# Reading a helical binding site through side-chain swaps

A lone tryptophan, the only one in the target sequence, sits on a helix of this site among valines, a tyrosine and several charged residues. The target is a four helix bundle protein from Cytophagales, and the binder is an 85-residue minibinder. Nothing here was measured: the structures and binding outcomes are all predictions.

Target sequence: MKLRHNFKNLMVWNKAVDMAVKVYQITSKFPNEEKFGMTSQMRRSSVSIPSNIAEGTARNSSKAFTNSLDISLGESFELETQTIIARRVGLLTQDDFESINHDIDEIQKMIIGFKSTVEQNPY

Starting binder: MPKLSKKEKELLKLVKEFDKAFKEGKGEEFLRKRLREELKKGKLLPFTVAVFRFIKRYGPELDISDETAIEMFRIMKDFINEVNQ

Here is the predicted structure of the unmutated complex.
């Protein structure tokens, strides 16, 4: 039971960290005037996703854990919105937009599925 | 830089020392030593989250390269994966 949760948690956490790295790489190409604007905002959202997943694994209860997953999911919606805005204003290429949004969609599905698993197997 | 707490000052020092070590080709050695210390204390995960959140909160104001931040993320990820194998 614990091993199963640890494995699924590690899978989504790893993918979220890799996406955060990708966001840093892509936003390094943004104009410097975005340093405290879209660059900072997207980086903050992208780092929050794995951070809240990791924090959730240290929680003492399934409810506290799923609350951390909900926060992470909310940050993923924020990042998704930011990529849409960045695409529309020309900061993000179509290819980079599609790459990040593929990751976001996959991570959102993994968080939702993981949350359901935790709710069905409380500790 | 905004006014930093004692804990935040310690994290700033860590990030700056990592940046220097990274530029000298010794970043992984430096950070893994600290991660092992935190692991022995049973504090690996809280420490890793604290570093992520520090970079998140103060990233634009930190005088470190993007490559430094990326490498810190990668080293911490790799270390955690190794511990959980």
């Amino acid at each position: 039971m614990k091993l199963r949760h640890n494995f699924k948690n590690l899978m989504v956490w790893n993918k979220a960290v890799d996406m955060a790295v990708k966001v840093y790489q892509i936003t390094s190409k943004f104009p410097n005037e975005e340093k405290f604007g879209m660059t900072s905002q997207m980086r903050r959202s992208s780092v929050s996703i794995p951070s809240n997943i990791a924090e959730g694994t240290a929680r003492n209860s399934s409810k506290a854990f799923t609350n951390s997953l909900d926060i992470s999911l909310g940050e993923s919606f924020e990042l998704e919105t930011q990529t849409i805005i960045a695409r529309r204003v020309g900061l993000l290429t179509q290819d980079d937009f599609e790459s990040i949004n593929h990751d976001i969609d996959e991570i959102q599905k993994m968080i939702i599925g993981f949350k359901s698993t935790v709710e069905q197997n409380p500790y | 830089m905004p006014k930093l707490s004692k804990k935040e000052k310690e994290l700033l020092k860590l990030v700056k020392e990592f940046d220097k070590a990274f530029k000298e080709g010794k970043g992984e050695e430096f950070l893994r030593k600290r991660l092992r210390e935190e692991l022995k204390k049973g504090k690996l995960l809280p420490f890793t989250v604290a570093v992520f959140r520090f970079i998140k909160r103060y990233g634009p104001e930190l005088d470190i390269s993007d490559e430094t931040a990326i490498e810190m993320f990668r080293i911490m990820k790799d270390f955690i994966n190794e511990v959980n194998q």

The binder meets the target with helices 3 and 4. Helix 3 runs from target A54 past V47 to the loop residue F36, while helix 4 follows the stretch from target L10 through W13 to Y24. Every swap is in the binder, and each step is compared with the parent sequence, meaning the best design up to that point.

## Step 1. F52Y/R53L

In the computational screen, F52Y/R53L is predicted to weaken binding sharply. In the parent sequence, F52 on helix 3 rests against target W13, V17 and V47, and its neighbour R53 forms a salt bridge with target E55.

The variant cannot be placed reliably on the target, so its contacts are unknown. Tyrosine brings a hydroxyl to a greasy patch and leucine cannot pair with glutamate, but the cost cannot be assigned to either swap alone. Neither is kept.

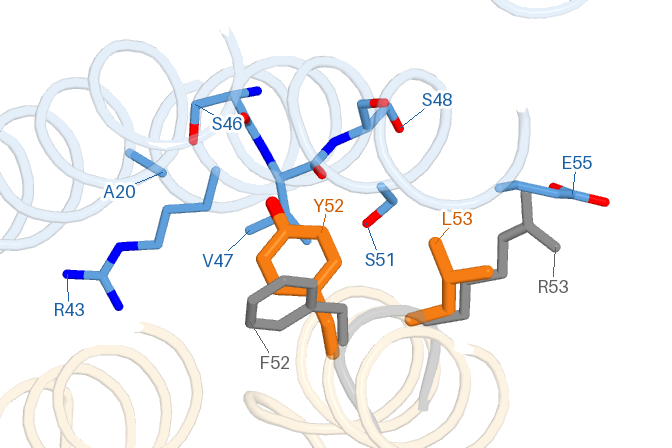
F52Y/R53L laid onto the parent's pose near target V47, S51 and E55, with old side chains gray, new ones orange and target residues blue. Dashes in these pictures mark polar contacts in a single prediction; the description keeps to bonds found in a majority of the models.

## Step 2. P60L

P60L is modelled as a strongly affinity-enhancing change. The proline, late in helix 3, touches target F36. Leucine instead lies against target K35, T39 and S40, and binder D63 gains a salt bridge with K35.

The longer nonpolar side chain probably covers this surface better, and removing a proline may also let the helix settle, since it restores a backbone NH. P60L joins the parent sequence.

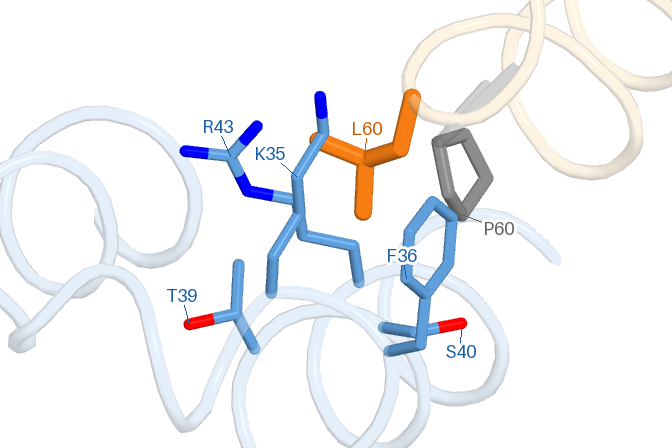
P60L beside target K35, F36, T39, S40 and R43.

## Step 3. F52M

Relative to the parent sequence, F52M gives a roughly equivalent binder in the prediction. Methionine keeps the contact with target V47 but trades W13 and V17 for P50. A flexible hydrophobic chain can apparently make up for the ring by finding a different resting place. F52 stays.

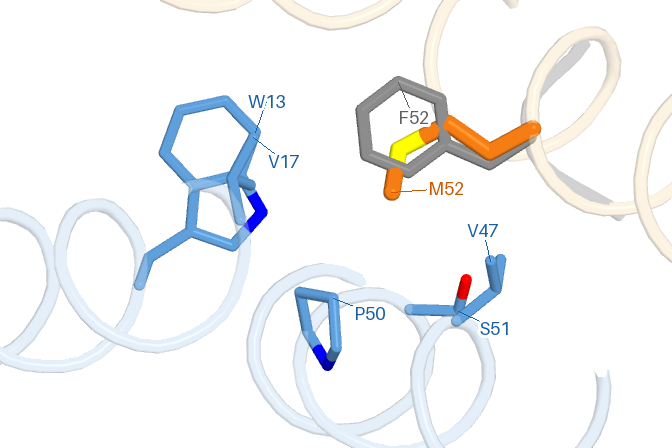
F52M with target W13, V17, V47 and P50.

## Step 4. F73I

With F73I, predicted affinity falls steeply. F73 on helix 4 nestles against target V21, Y24 and V47, so its ring spans two target helices. The variant has no dependable bound structure to inspect. A reasonable inference is that isoleucine, shorter and branched near the backbone, cannot fill the same space despite being hydrophobic. The swap is dropped.

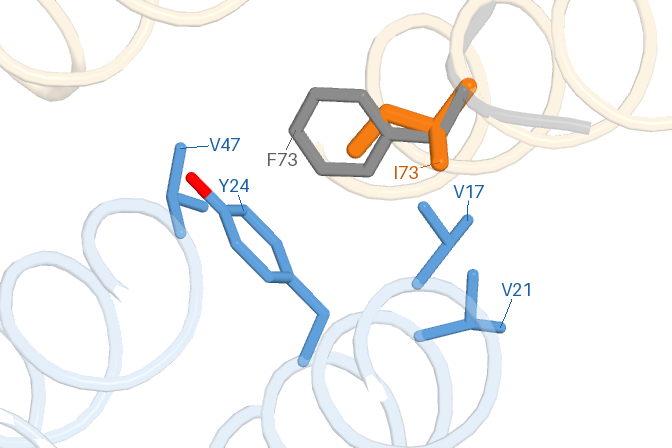
F73I among target V17, V21, Y24 and V47.

## Step 5. F73W

The F73W variant's engagement with the target is expected to fade markedly. Tryptophan still reaches target Y24 and V47 but loses V21. Along helix 4, binder A69 leaves target Y24, R74 leaves V21, and K77 no longer lies snugly against D18.

Losses spread along a helix suggest that the larger ring pushes it out of position, so being aromatic does not seem to be enough. The parent keeps F73.

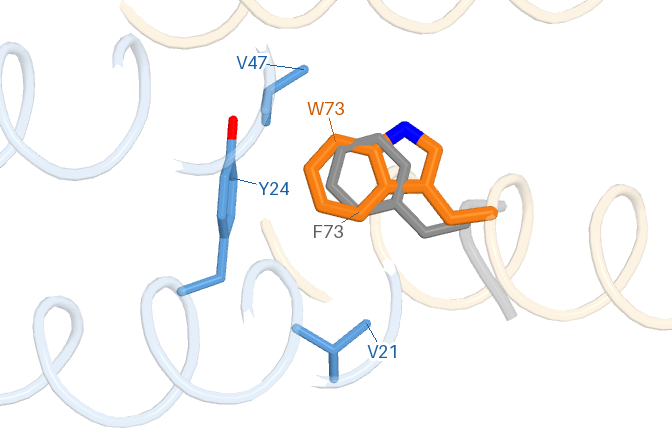
F73W against target V21, Y24 and V47.

## Step 6. K77T

The K77T swap greatly reduces computed affinity. The helix 4 lysine stretches along target W13, N14 and V17 and ends in a salt bridge with D18. Threonine retains only W13, and binder R74 also loses target V21.

Lysine seems to do two jobs here, with its methylenes covering the surface and its charged tip meeting the acid. Short, neutral threonine is poorly equipped for both, and K77 stays.

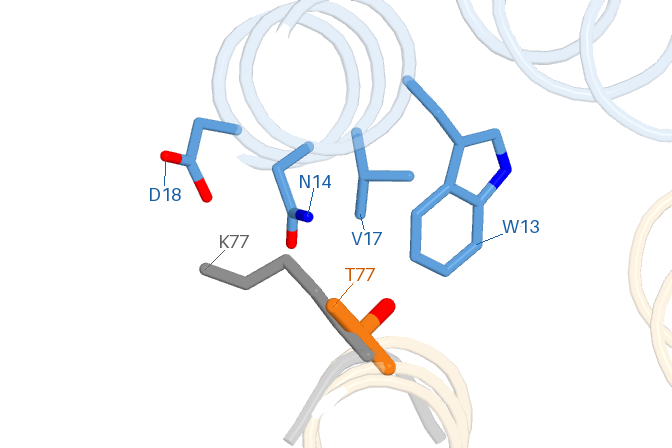
K77T alongside target W13, N14, V17 and D18.

## Step 7. D66A

In the screen, D66A is predicted to strengthen binding. D66, early in helix 4, forms a salt bridge with target R43, whereas alanine only grazes Y24, S28 and R43. Meanwhile, binder I70 gains contact with target V21.

A salt bridge is not automatically a net benefit. The carboxylate may pay more to shed water than it recovers from the arginine, or alanine may let the helix sit more comfortably. D66A is carried forward with P60L.

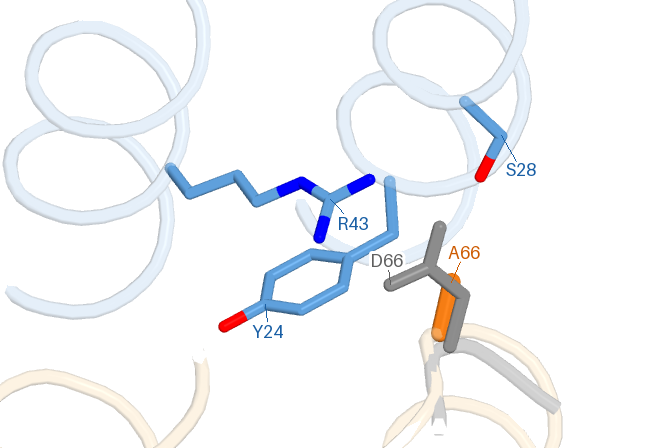
D66A near target Y24, S28 and R43.

## Step 8. L45I/K56A

For the modelled complex, L45I/K56A is an affinity-enhancing change. Both positions are on helix 3. Isoleucine touches target A54 as leucine does. Alanine keeps the lysine's contacts with target R44 and V47 but gives up its hydrogen bond to S48.

Removing a positive charge beside target R44 could help, as could a subtly better fit at A54, but the swaps arrive together and neither can claim the gain. Both enter the parent sequence.

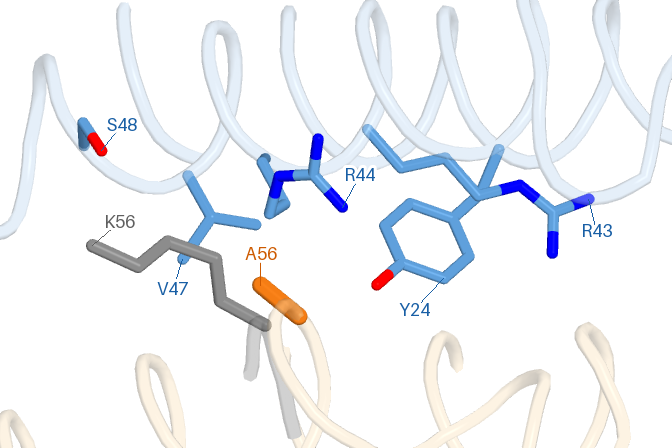
K56A with target R43, R44, V47 and S48.

## Step 9. F73S

Compared with the parent sequence, F73S is predicted to make a far poorer binder. Where the ring fits against target V21, Y24 and V47, serine merely brushes V17 and V21. Helix 3 is affected too: binder F52 loses target W13, and R53 loses a hydrogen bond to target N52.

A small polar group probably leaves the hydrophobic patch unfilled. Together with isoleucine and tryptophan, this points to a need for phenylalanine's particular size and shape. F73 is retained.

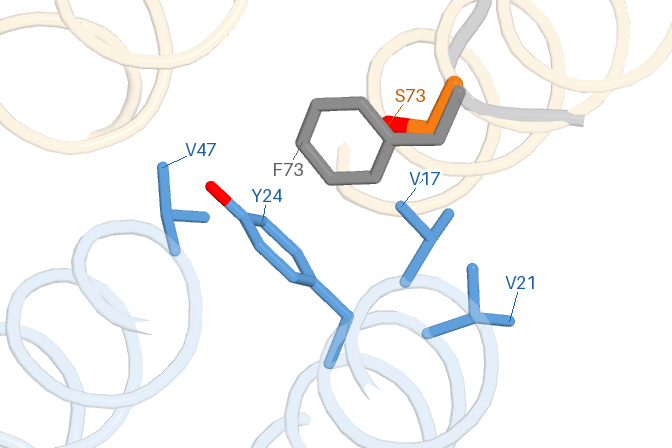
F73S among target V17, V21, Y24 and V47.

## Step 10. I70V

With I70V, computed affinity stays about where it was. Valine preserves this helix 4 position's contacts with target V21 and Y24, and binder I55 picks up Y24 as well. Isoleucine's extra carbon appears dispensable, but without a gain the parent is unchanged.

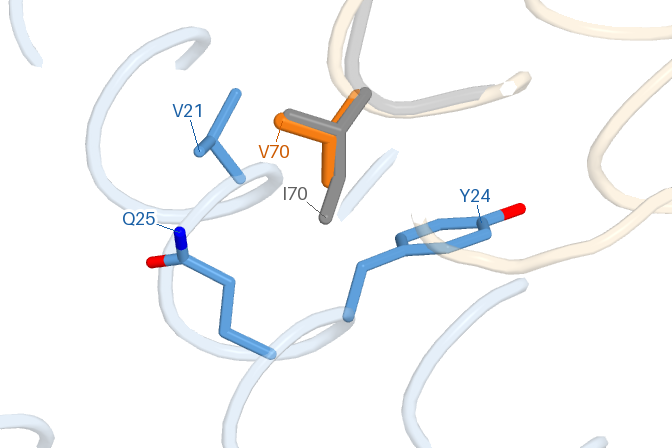
I70V next to target V21, Y24 and Q25.

## Step 11. R74K

The R74K variant's engagement is expected to remain steady. Both side chains lean from helix 4 onto target V21. Each offers an aliphatic stem and a positive tip, and arginine's guanidinium seems to add nothing special here. R74 stays.

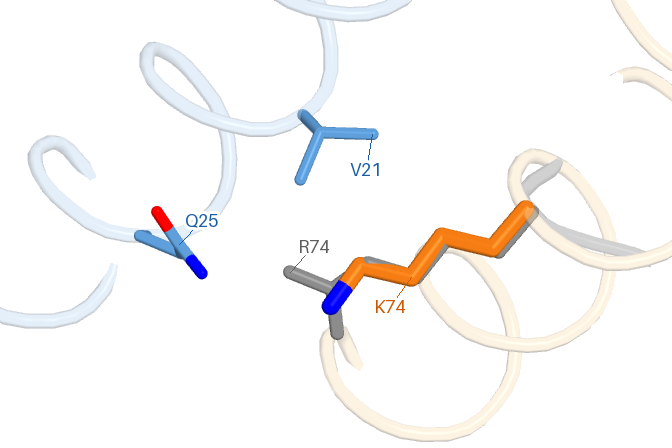
R74K beside target V21 and Q25.

## Step 12. E61M/A66W

The E61M/A66W pair is neutral with respect to predicted affinity. At binder position 61 on helix 3, methionine skims target F36 just as glutamate does. At 66, tryptophan replaces alanine's faint contacts with firmer ones to target Q25 and S28.

Added contact on this polar surface brings no evident benefit. Since both a tiny and a bulky residue are tolerated, the earlier D66A gain may owe more to removing aspartate than to making room. Neither swap is kept.

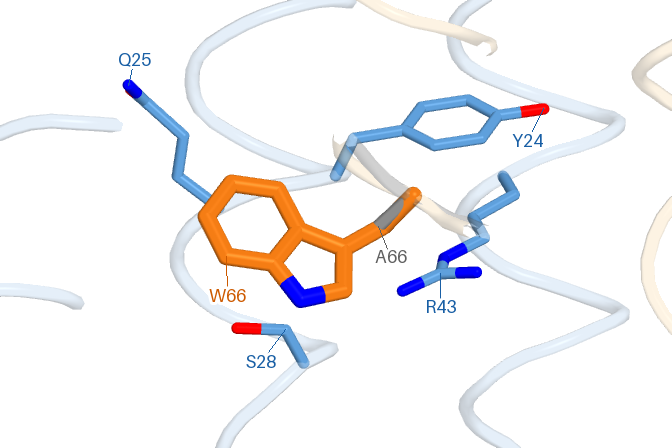
A66W with target Y24, Q25, S28 and R43.

## Step 13. F52H

In the screen, F52H is predicted to leave binding essentially unchanged. In the current parent, F52 sits against target W13 and V17. Histidine makes only glancing contact with those residues, V47 and S51, and binder R53 loses its hydrogen bond to target N52.

The thinner contacts do not explain the even result, though it agrees with the tolerance seen for methionine. The parent keeps F52.

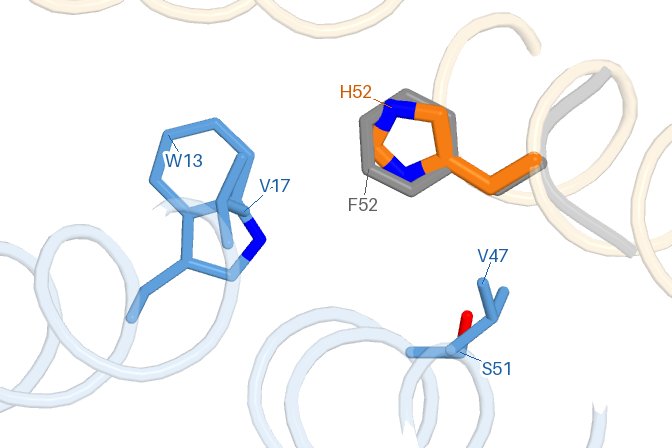
F52H near target W13, V17, V47 and S51.

## Step 14. E61Q/R74K

E61Q/R74K is modelled as an affinity-neutral change. Glutamine settles against target F36, which glutamate hardly reaches, and lysine again preserves the contact with target V21. Closer approach to the target loop seems to be worth little, and the pair is set aside.

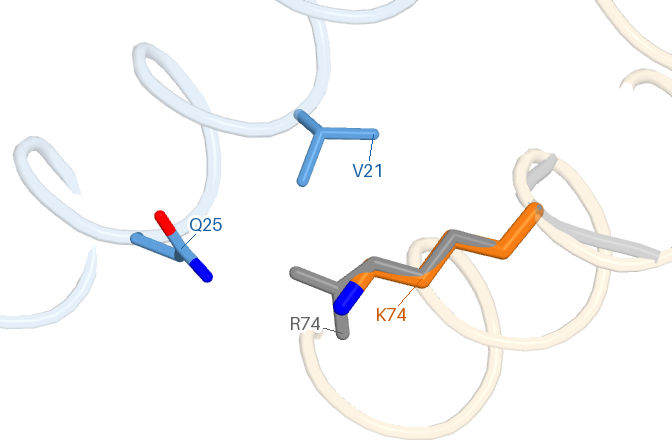
The R74K swap of this pair, with target V21 and Q25.

## Step 15. E61I/I70V

Relative to the parent sequence, E61I/I70V yields a binder of similar predicted strength. Isoleucine makes fuller contact with target F36 than glutamate does, while valine holds on to V21 and Y24. Because I70V is neutral alone, even a hydrophobic partner for F36 appears to add little. The parent is unchanged.

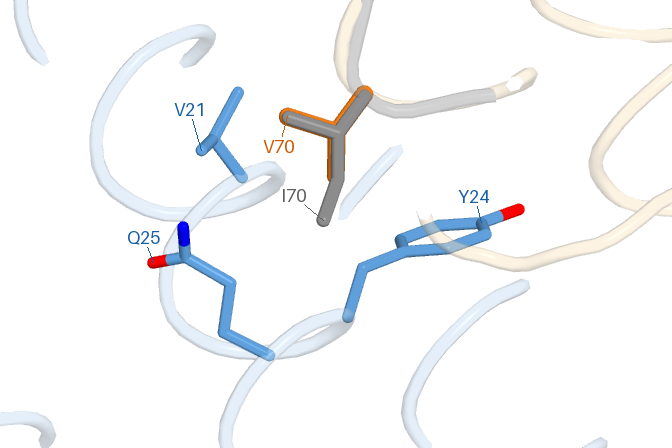
The I70V swap of this pair, with target V21, Y24 and Q25.

## Step 16. R53T

With R53T, modelled affinity holds roughly level. Arginine lies along target S51, hydrogen bonds to N52 and forms a salt bridge with E55. Threonine gives these up for a light touch on V47 and S51.

Those polar interactions may only just repay the cost of desolvating and ordering a long side chain. The result also suggests that losing the E55 bridge is not enough to explain step 1. R53 stays.

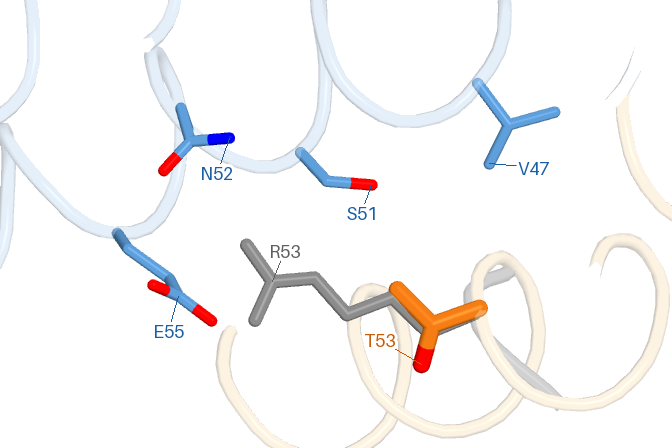
R53T facing target V47, S51, N52 and E55.

## Step 17. R74G

The R74G variant's engagement is predicted to stay much the same. Glycine loses target V21 and finds no lasting replacement. Elsewhere, binder E61 gains target F36 while L60 loses T39. As lysine is also neutral, the side chain at 74 probably contributes little. The swap is not carried forward.

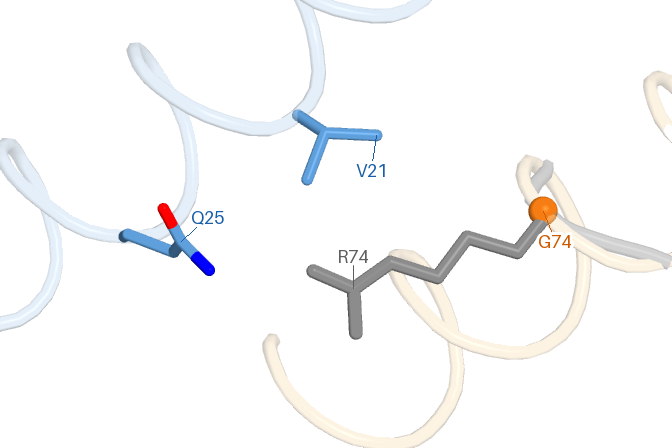
R74G beside target V21 and Q25.

## The best design and what the target wants

The top-ranked variant is the one from step 8, carrying L45I/K56A/P60L/D66A. It is predicted to bind far better than the starting design, and its interface is modelled with confidence.

Final binder: MPKLSKKEKELLKLVKEFDKAFKEGKGEEFLRKRLREELKKGKLIPFTVAVFRFIARYGLELDISAETAIEMFRIMKDFINEVNQ

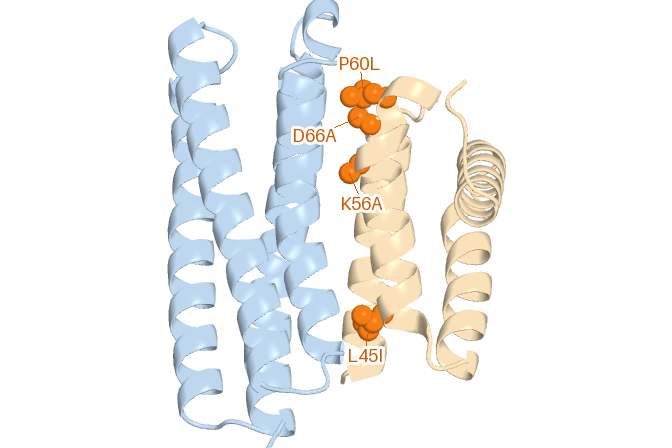
The whole final complex, with the target pale blue, the binder pale orange and the L45I/K56A/P60L/D66A side chains as orange spheres.

Above all, the predictions favor three binder side chains. Position 73 wants phenylalanine against target V21, Y24 and V47. Position 77 wants a long, positive residue, here lysine, that can run past target W13 and V17 to D18. Position 60 does much better with leucine, covering target K35, T39, S40 and R43, than with proline.

Near target R43 and R44, the predictions lean toward uncharged binder residues: alanine at 66, and alanine at 56 when accompanied by isoleucine at 45. Binder positions 52, 53, 61, 70 and 74 accept some substitutions with little change in computed affinity, even when contacts come or go.

The swaps to avoid are isoleucine, tryptophan or serine at 73, threonine at 77, and the F52Y/R53L combination. Judge salt bridges individually: in these models, the lysine pairing with target D18 is worth keeping, the arginine pairing with E55 is optional, and the aspartate pairing with R43 is better replaced.